Client: The target is a bacterial cyclic nucleotide-binding domain-containing protein, with this sequence: MTTIDLFANAKDFEIIPEGQVIFAQGGIADHMYVVIEGEVEIFIDGKLLDTTSAGGIVGEMALIYSTPRSATAIAKTECKLVPVDQKRFNFLVQQTPNFAINVMKIMVERIRKLDALVLSH

The starting minibinder is: DDDGLTPEDIDIINAKALSDEGGDSPLARAFRALRARRMKNPKFRKQRAKAQRLWNALQRRFRLRQ

Folding the sequences together gives this model.
Amino acid sequence: MTTIDLFANAKDFEIIPEGQVIFAQGGIADHMYVVIEGEVEIFIDGKLLDTTSAGGIVGEMALIYSTPRSATAIAKTECKLVPVDQKRFNFLVQQTPNFAINVMKIMVERIRKLDALVLSH
Amino acid sequence: DDDGLTPEDIDIINAKALSDEGGDSPLARAFRALRARRMKNPKFRKQRAKAQRLWNALQRRFRLRQ
Repeated sequence: MTTIDLFANAKDFEIIPEGQVIFAQGGIADHMYVVIEGEVEIFIDGKLLDTTSAGGIVGEMALIYSTPRSATAIAKTECKLVPVDQKRFNFLVQQTPNFAINVMKIMVERIRKLDALVLSH
Repeated sequence: DDDGLTPEDIDIINAKALSDEGGDSPLARAFRALRARRMKNPKFRKQRAKAQRLWNALQRRFRLRQ
């Protein structure tokens, strides 16, 4: 069971136009997003950290570490996103181990990319 | 499949995730029955244990600033 399978029929999706800021670095965070369709670019301090698409997530770090947004997310294309607040995130992590494993894999990849980005300066 | 979840099972999980209902509502009973069935499934138990082990390892390896 994939992340897309878990969220494919969600009724609480949001459509974000191409070019729109989904959330900004330093902002208040109370949810993350699952990407159902489209591409999202993730920036830290104006530098591109990652691009993610269907099955990906954005904004997860703020929920896990209870911090302000650590990055800016911008819709590279029109996107279909499902918002996931803290309660829903905690529930799904506990009830769907494959979702939890996928989130952890994405986190590790982003930490590695962040380390590479920092070292290039 | 990997989790032993049917589309109906996924619908129950998602409905419960969005619900504030507790106690013995029909949804709460359906979710508890699903949970009990999954806890008897060795694949589900192994995946839960794997997720916990990965989380613990991640915390140990990447908790450099906590």

Consultant: Every structure and binding effect discussed here is inferred by computation, not observed in an experiment.

Client: What does I13V+A17V+L54Y do to the binder?

Consultant: It is predicted to be beneficial and becomes the incumbent. In helix 1, V13 gives up the target's T96 and only grazes F91 and Q95, while V17 adds target R88 to alanine's contact with F91. In helix 3, Y54 keeps target M104 but loses I101. Elsewhere, binder R48 and Q52 gain target Q94 and V93, and binder L18 moves from R88 to D12. The gain may lie in this resettling, but no single swap can claim it.

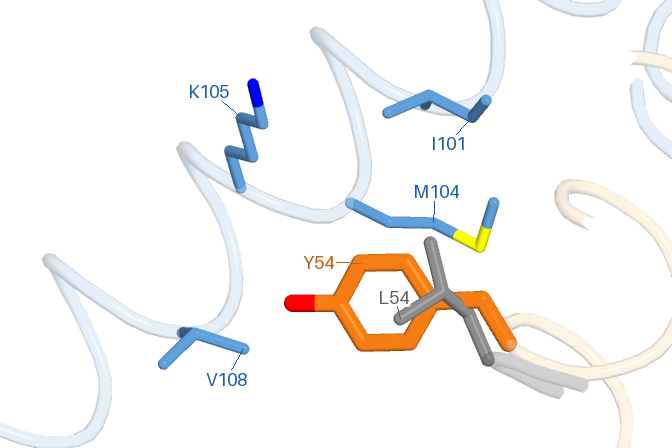
L54Y by target I101 and M104, with the old binder overlaid on the new pose, the old side chain gray, the new orange and the target's residues blue. These views use one predicted model apiece and draw its polar contacts as dashes; the text counts only contacts that most of the models share.

Client: Round two is I10R+D11E+V13I, all in helix 1.

Consultant: That scores below the incumbent. R10 keeps the target's M1 but loses L6, which isoleucine covered. Position 11 still only brushes target N9, and I13 makes faint contacts. Binder N14 also loses its hydrogen bond to the target's L6 backbone, so a looser hold there may be the cost.

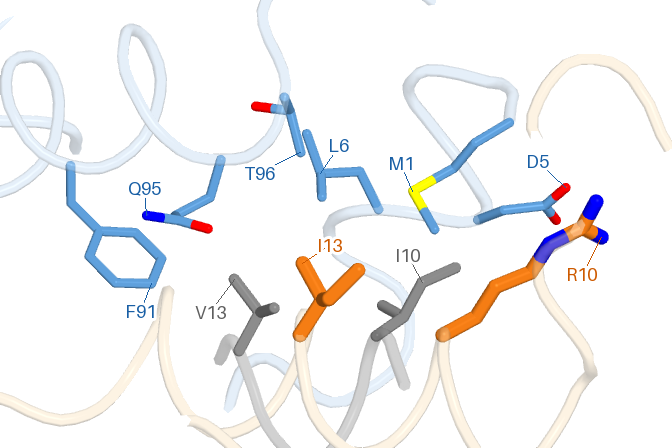
I10R and V13I near target M1, L6, F91 and T96.

Client: And D1N+L5A+V17S?

Consultant: It is inferior by the score. Binder N1 gains a backbone hydrogen bond to target N98, and S17 bonds to target R88. But A5 loses leucine's light contacts with the target, and binder N14 again lets go of the L6 backbone. The new polar contacts apparently fail to make up for the losses.

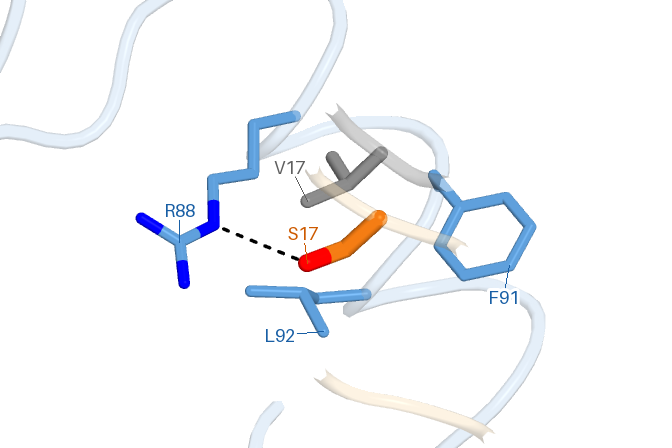
V17S with target R88, F91 and L92.

Client: What about Q47F+A51I+L58F in helix 3?

Consultant: That is predicted to be strongly deleterious. In the incumbent, Q47 lies against target P97 and hydrogen-bonds to N98, A51 nestles against P97 and I101, and L58 meets M104. Phenylalanine cannot make that bond, and the added bulk may crowd the helix off. The variant has no reliable placement, so this is inference from the old contacts.

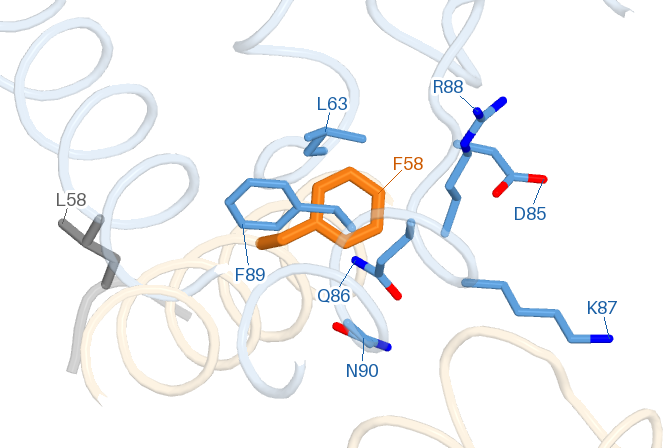
L58F, overlaid on the earlier pose, with target L63, F89 and N90.

Client: Next is L18F+F44Y+R65D.

Consultant: It scores far below the incumbent, with no dependable binding geometry. Binder L18 touches target D12, F44 rests on P97, and R65 skims D115. Aspartate would face a like charge there, and the bigger side chains at 18 and 44 may fit poorly.

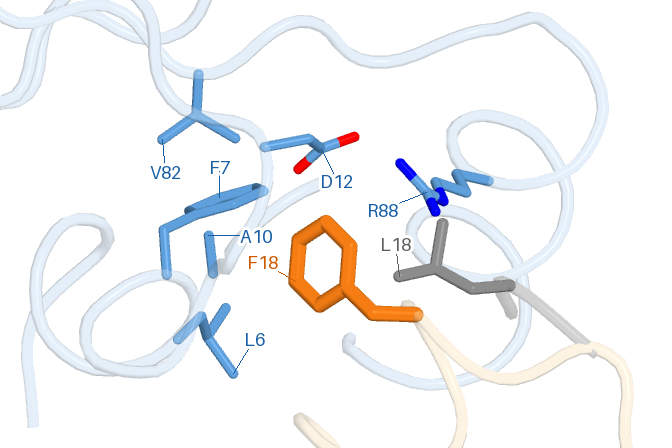
L18F near target F7, D12 and R88.

Client: How does D2A+A51K+Q66L fare?

Consultant: The prediction is very harmful, and the binder's position becomes uncertain. Binder D2 contacts target M1 and bonds to N98 through its backbone, while Q66 only skirts the region around target Y65. I suspect K51, a long, charged side chain where alanine fits against target P97 and I101.

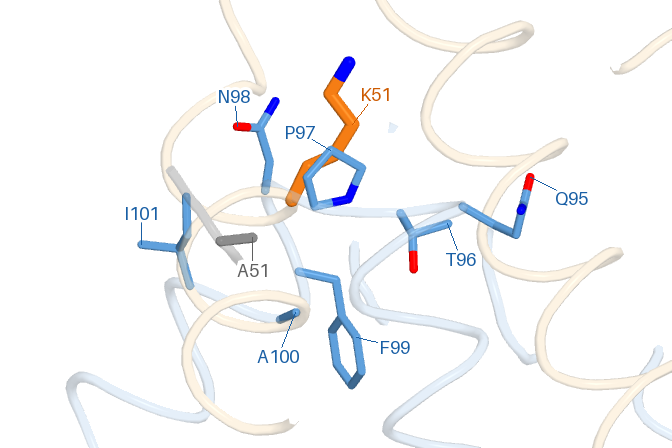
A51K, overlaid on the earlier pose, with target P97 and I101.

Client: Take L18H+Q47Y+R48H.

Consultant: By the score it is much inferior, and no clear pose emerges. Binder Q47 again trades the amide that bonds to target N98 for a ring. Histidines replace the leucine beside target D12 and the arginine reaching Q94. Any of these could contribute.

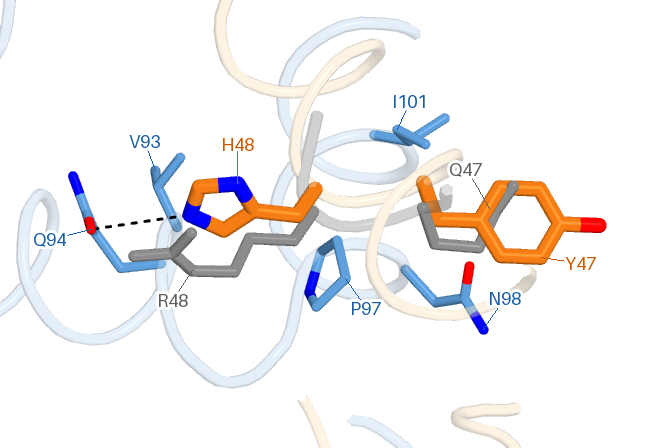
R48H and Q47Y near target Q94, P97 and N98.

Client: What happens with D2L+I10R+V17A?

Consultant: This is predicted to be helpful and takes over as the incumbent. L2 loses target M1 but keeps the backbone bond to N98, which needs no particular side chain. A17 retains valine's contacts with target R88 and F91. R10 now lies along target M1, D5 and L6 and hydrogen-bonds to the D5 backbone, as suits a long side chain with a polar tip. The same swap was in round two's losing set, so its value may depend on the accompanying swaps.

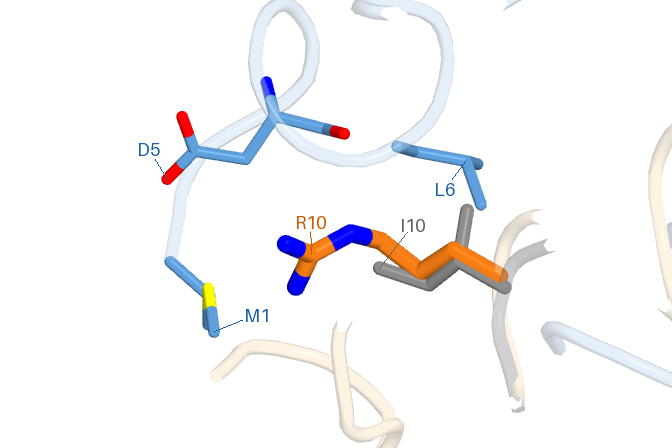
I10R with target M1, D5 and L6.

Client: From there, L2I+R10Q+R48L?

Consultant: It scores well below the new incumbent. I2 touches target T2 and N98 but loses the backbone bond. The shorter Q10 hardly reaches target D5 and L6. L48 sits against target Q94 and P97 but cannot form arginine's hydrogen bonds to Q94, and binder Q52 loses V93 and Q94 too. Those lost bonds plausibly explain the drop.

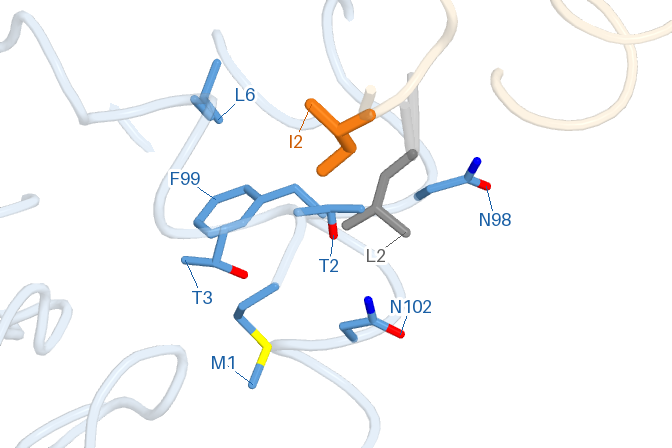
L2I near target M1, T2 and N98.

Client: Consider F31L+F44L+R65H.

Consultant: The set is predicted to be highly deleterious and leaves the docking unresolved. F31, in helix 2, covers target F91 and Q95, and F44 covers P97; leucines offer less flat surface. Binder R65 now forms a salt bridge with target D115, which a short, mostly neutral histidine is unlikely to keep.

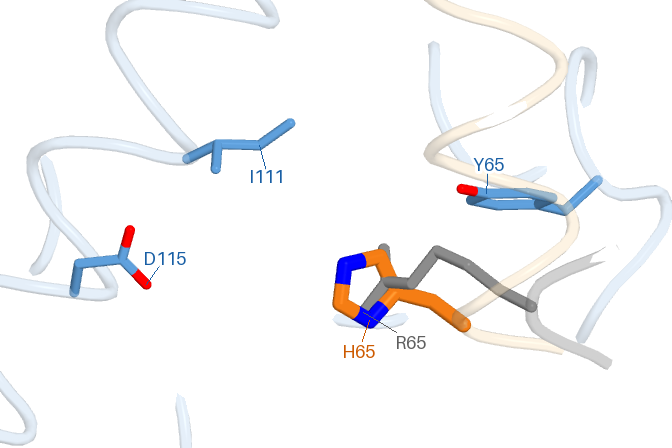
R65H with target Y65, I111 and D115.

Client: And D11R+R35W+L58F?

Consultant: That is far inferior by the score, with no trustworthy pose. Binder D11 hydrogen-bonds to target N9, and arginine changes both its length and charge. R35 only grazes target Q95, so its contacts explain little. F58 again puts a ring where leucine fits against target M104.

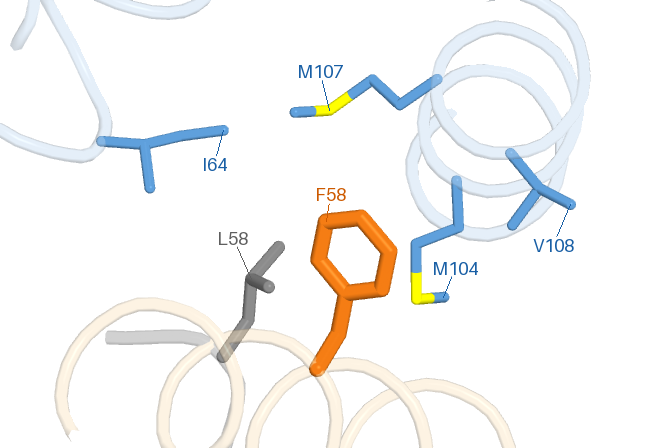
L58F near target M104, M107 and V108.

Client: What of R10F+K16I+Y54L?

Consultant: It is predicted to be very harmful, and the complex is poorly defined. F10 cannot make arginine's bond to the target's D5 backbone, and branched I16 replaces a flexible lysine lying on target F91. Leucine at 54 met target M104 in the starting design, so it is a less obvious suspect.

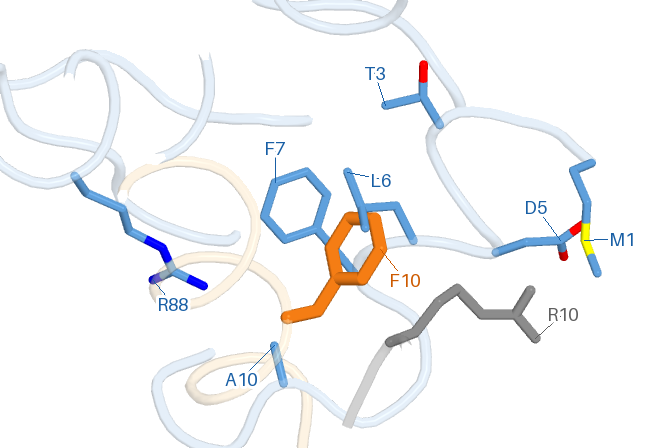
R10F, overlaid on the earlier pose, with target M1, D5 and L6.

Client: Now D1E+F31Y+R38L.

Consultant: This scores far below the incumbent and has no settled placement. Binder D1, beside target M1, changes only modestly. Y31 adds a hydroxyl to the ring against target F91 and Q95, and L38 cannot make arginine's hydrogen bond to the Q95 backbone. Helix 2 may lose its footing.

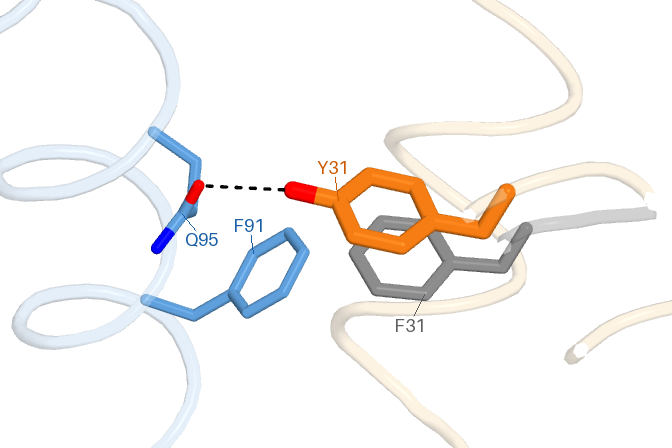
F31Y with target F91 and Q95.

Client: How about N14T+Q47Y+R48Q?

Consultant: It is predicted to be strongly deleterious, with the pose in doubt. Binder N14 hydrogen-bonds to the target's L6 backbone, Q47 to N98, and R48 to Q94. The replacements can also form hydrogen bonds, but probably lack the right reach or shape.

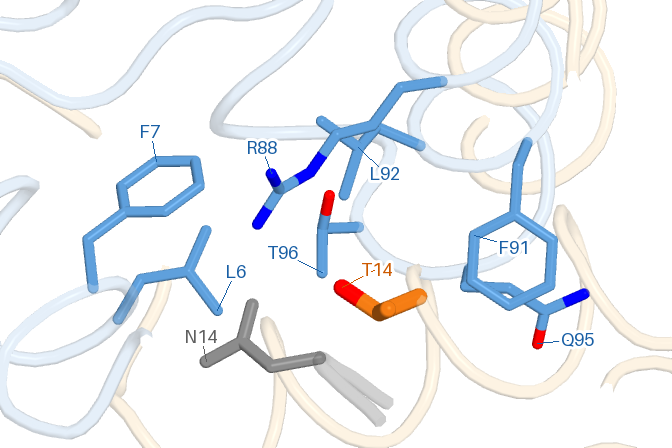
N14T, overlaid on the earlier pose, with target L6, F7 and F91.

Client: Then F31L+F44H+A51P?

Consultant: The score rates it much inferior, and no convincing complex appears. The binder loses its phenylalanines against target F91 and P97. Proline at 51 also removes a backbone hydrogen-bond donor and may kink helix 3 where it meets target P97 and I101.

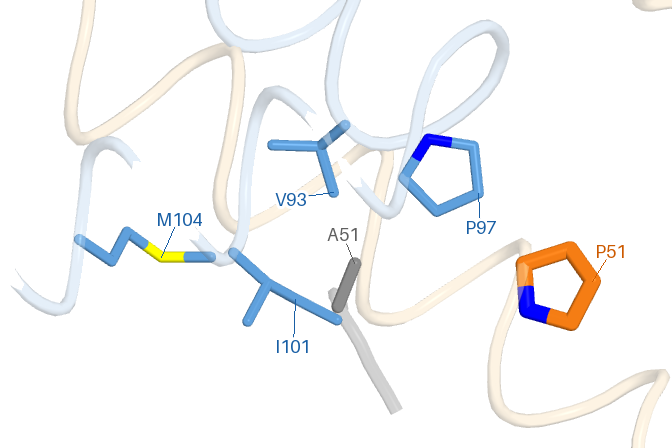
A51P, overlaid on the earlier pose, with target P97 and I101.

Client: What does L58N+F62S+R65E do?

Consultant: It is predicted to be severely harmful, leaving the binder without a firm position. L58 meets target M104, and F62 sits among I64, Y65 and I111. Small polar replacements would give up this hydrophobic contact, while E65 could turn the salt bridge with target D115 into repulsion.

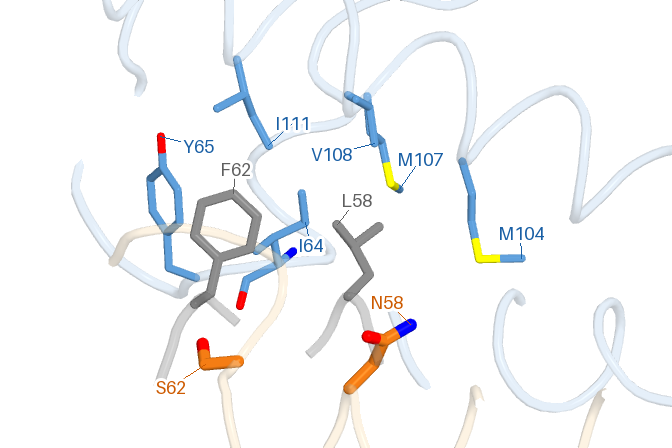
F62S and L58N, overlaid on the earlier pose, with target I64, Y65, M104 and I111.

Client: And K16F+K50Y+A51I?

Consultant: That scores far below the incumbent, without a reliable pose. Binder K16 and K50 lie against target F91 and I101, where rigid rings may fit less easily than flexible lysines. I51 again adds bulk against target P97 and I101.

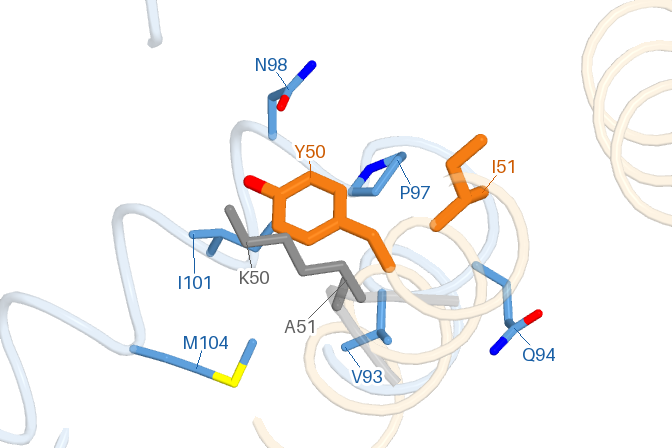
A51I and K50Y, overlaid on the earlier pose, with target P97, N98 and I101.

Client: Take N14Q+A17E+F62L.

Consultant: It is predicted to be highly deleterious, and the arrangement is uncertain. The longer Q14 may misplace the bond to the target's L6 backbone. E17 could pair with target R88, but also brings charge against F91. L62 offers less surface to target I64, Y65 and I111.

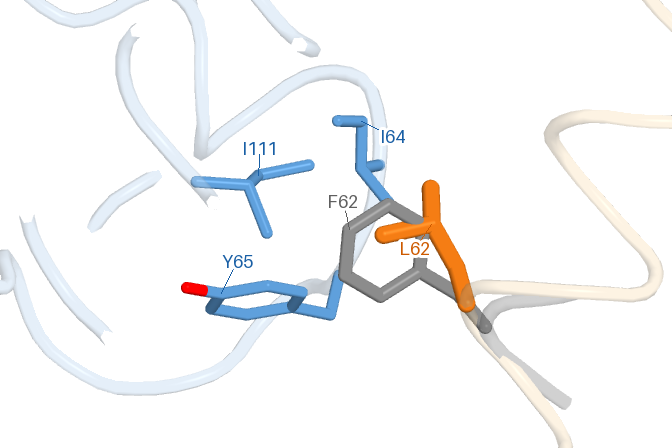
F62L, overlaid on the earlier pose, with target I64, Y65 and I111.

Client: What about D1Y+L18H+A51M?

Consultant: It is far inferior by the score, with no dependable docking. Binder D1 and L18 touch target M1 and D12, which says little about the drop. M51 may be too large against target P97 and I101. Every replacement of A51 scores poorly, though always alongside other swaps.

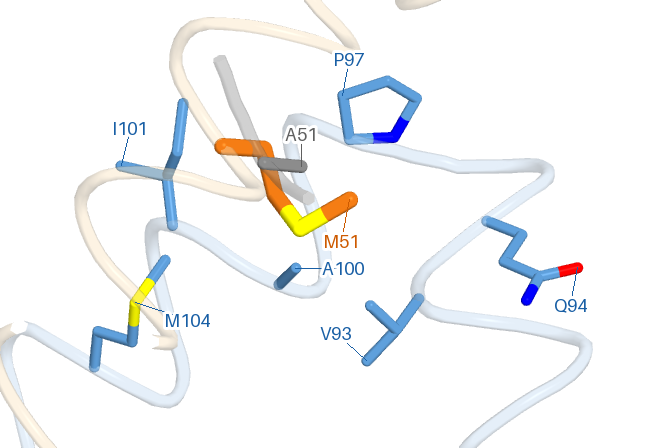
A51M near target P97, I101 and M104.

Client: Which design comes out best overall?

Consultant: The round-eight incumbent, which scores far above the start and has a confidently predicted interface. It carries D2L+I10R+I13V+L54Y, with position 17 back to alanine.

Its sequence is: DLDGLTPEDRDIVNAKALSDEGGDSPLARAFRALRARRMKNPKFRKQRAKAQRYWNALQRRFRLRQ

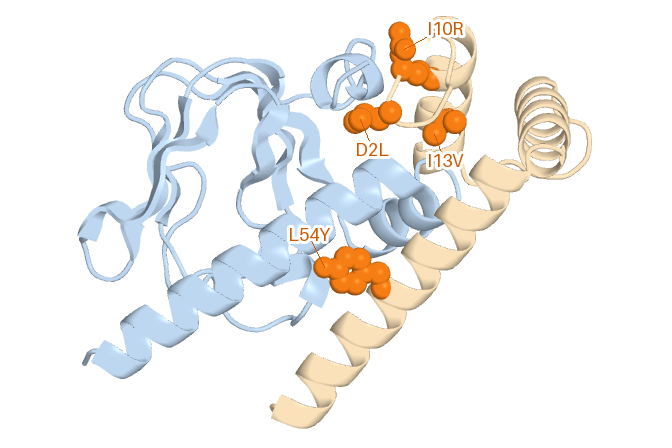
The whole final complex, with the target pale blue, the binder pale orange and side chains that differ from the start as orange spheres.

Client: So what does this target want from a binder?

Consultant: The predictions favor a hydrophobic face along helix 3: F44 on target P97, a small A51 against P97 and I101, Y54 and L58 on M104, and F62 among I64, Y65 and I111. Binder W55, never swapped, sits among target L63, F89, V93, M104 and M107. The target's F91 takes the binder's F31 ring, the K16 chain and a compact residue at 17.

Around that, they favor polar side chains of the right reach: binder R10, N14 and R38 for the backbones of target D5, L6 and Q95, Q47 for N98, R48 for Q94, and R65 for D115.

They disfavor bulk or proline at binder position 51, rings at 47 and 58, smaller side chains at 31, 44 and 62, and acid at 65. Since every round combines swaps, each preference is an inference about a position whose effect is never isolated.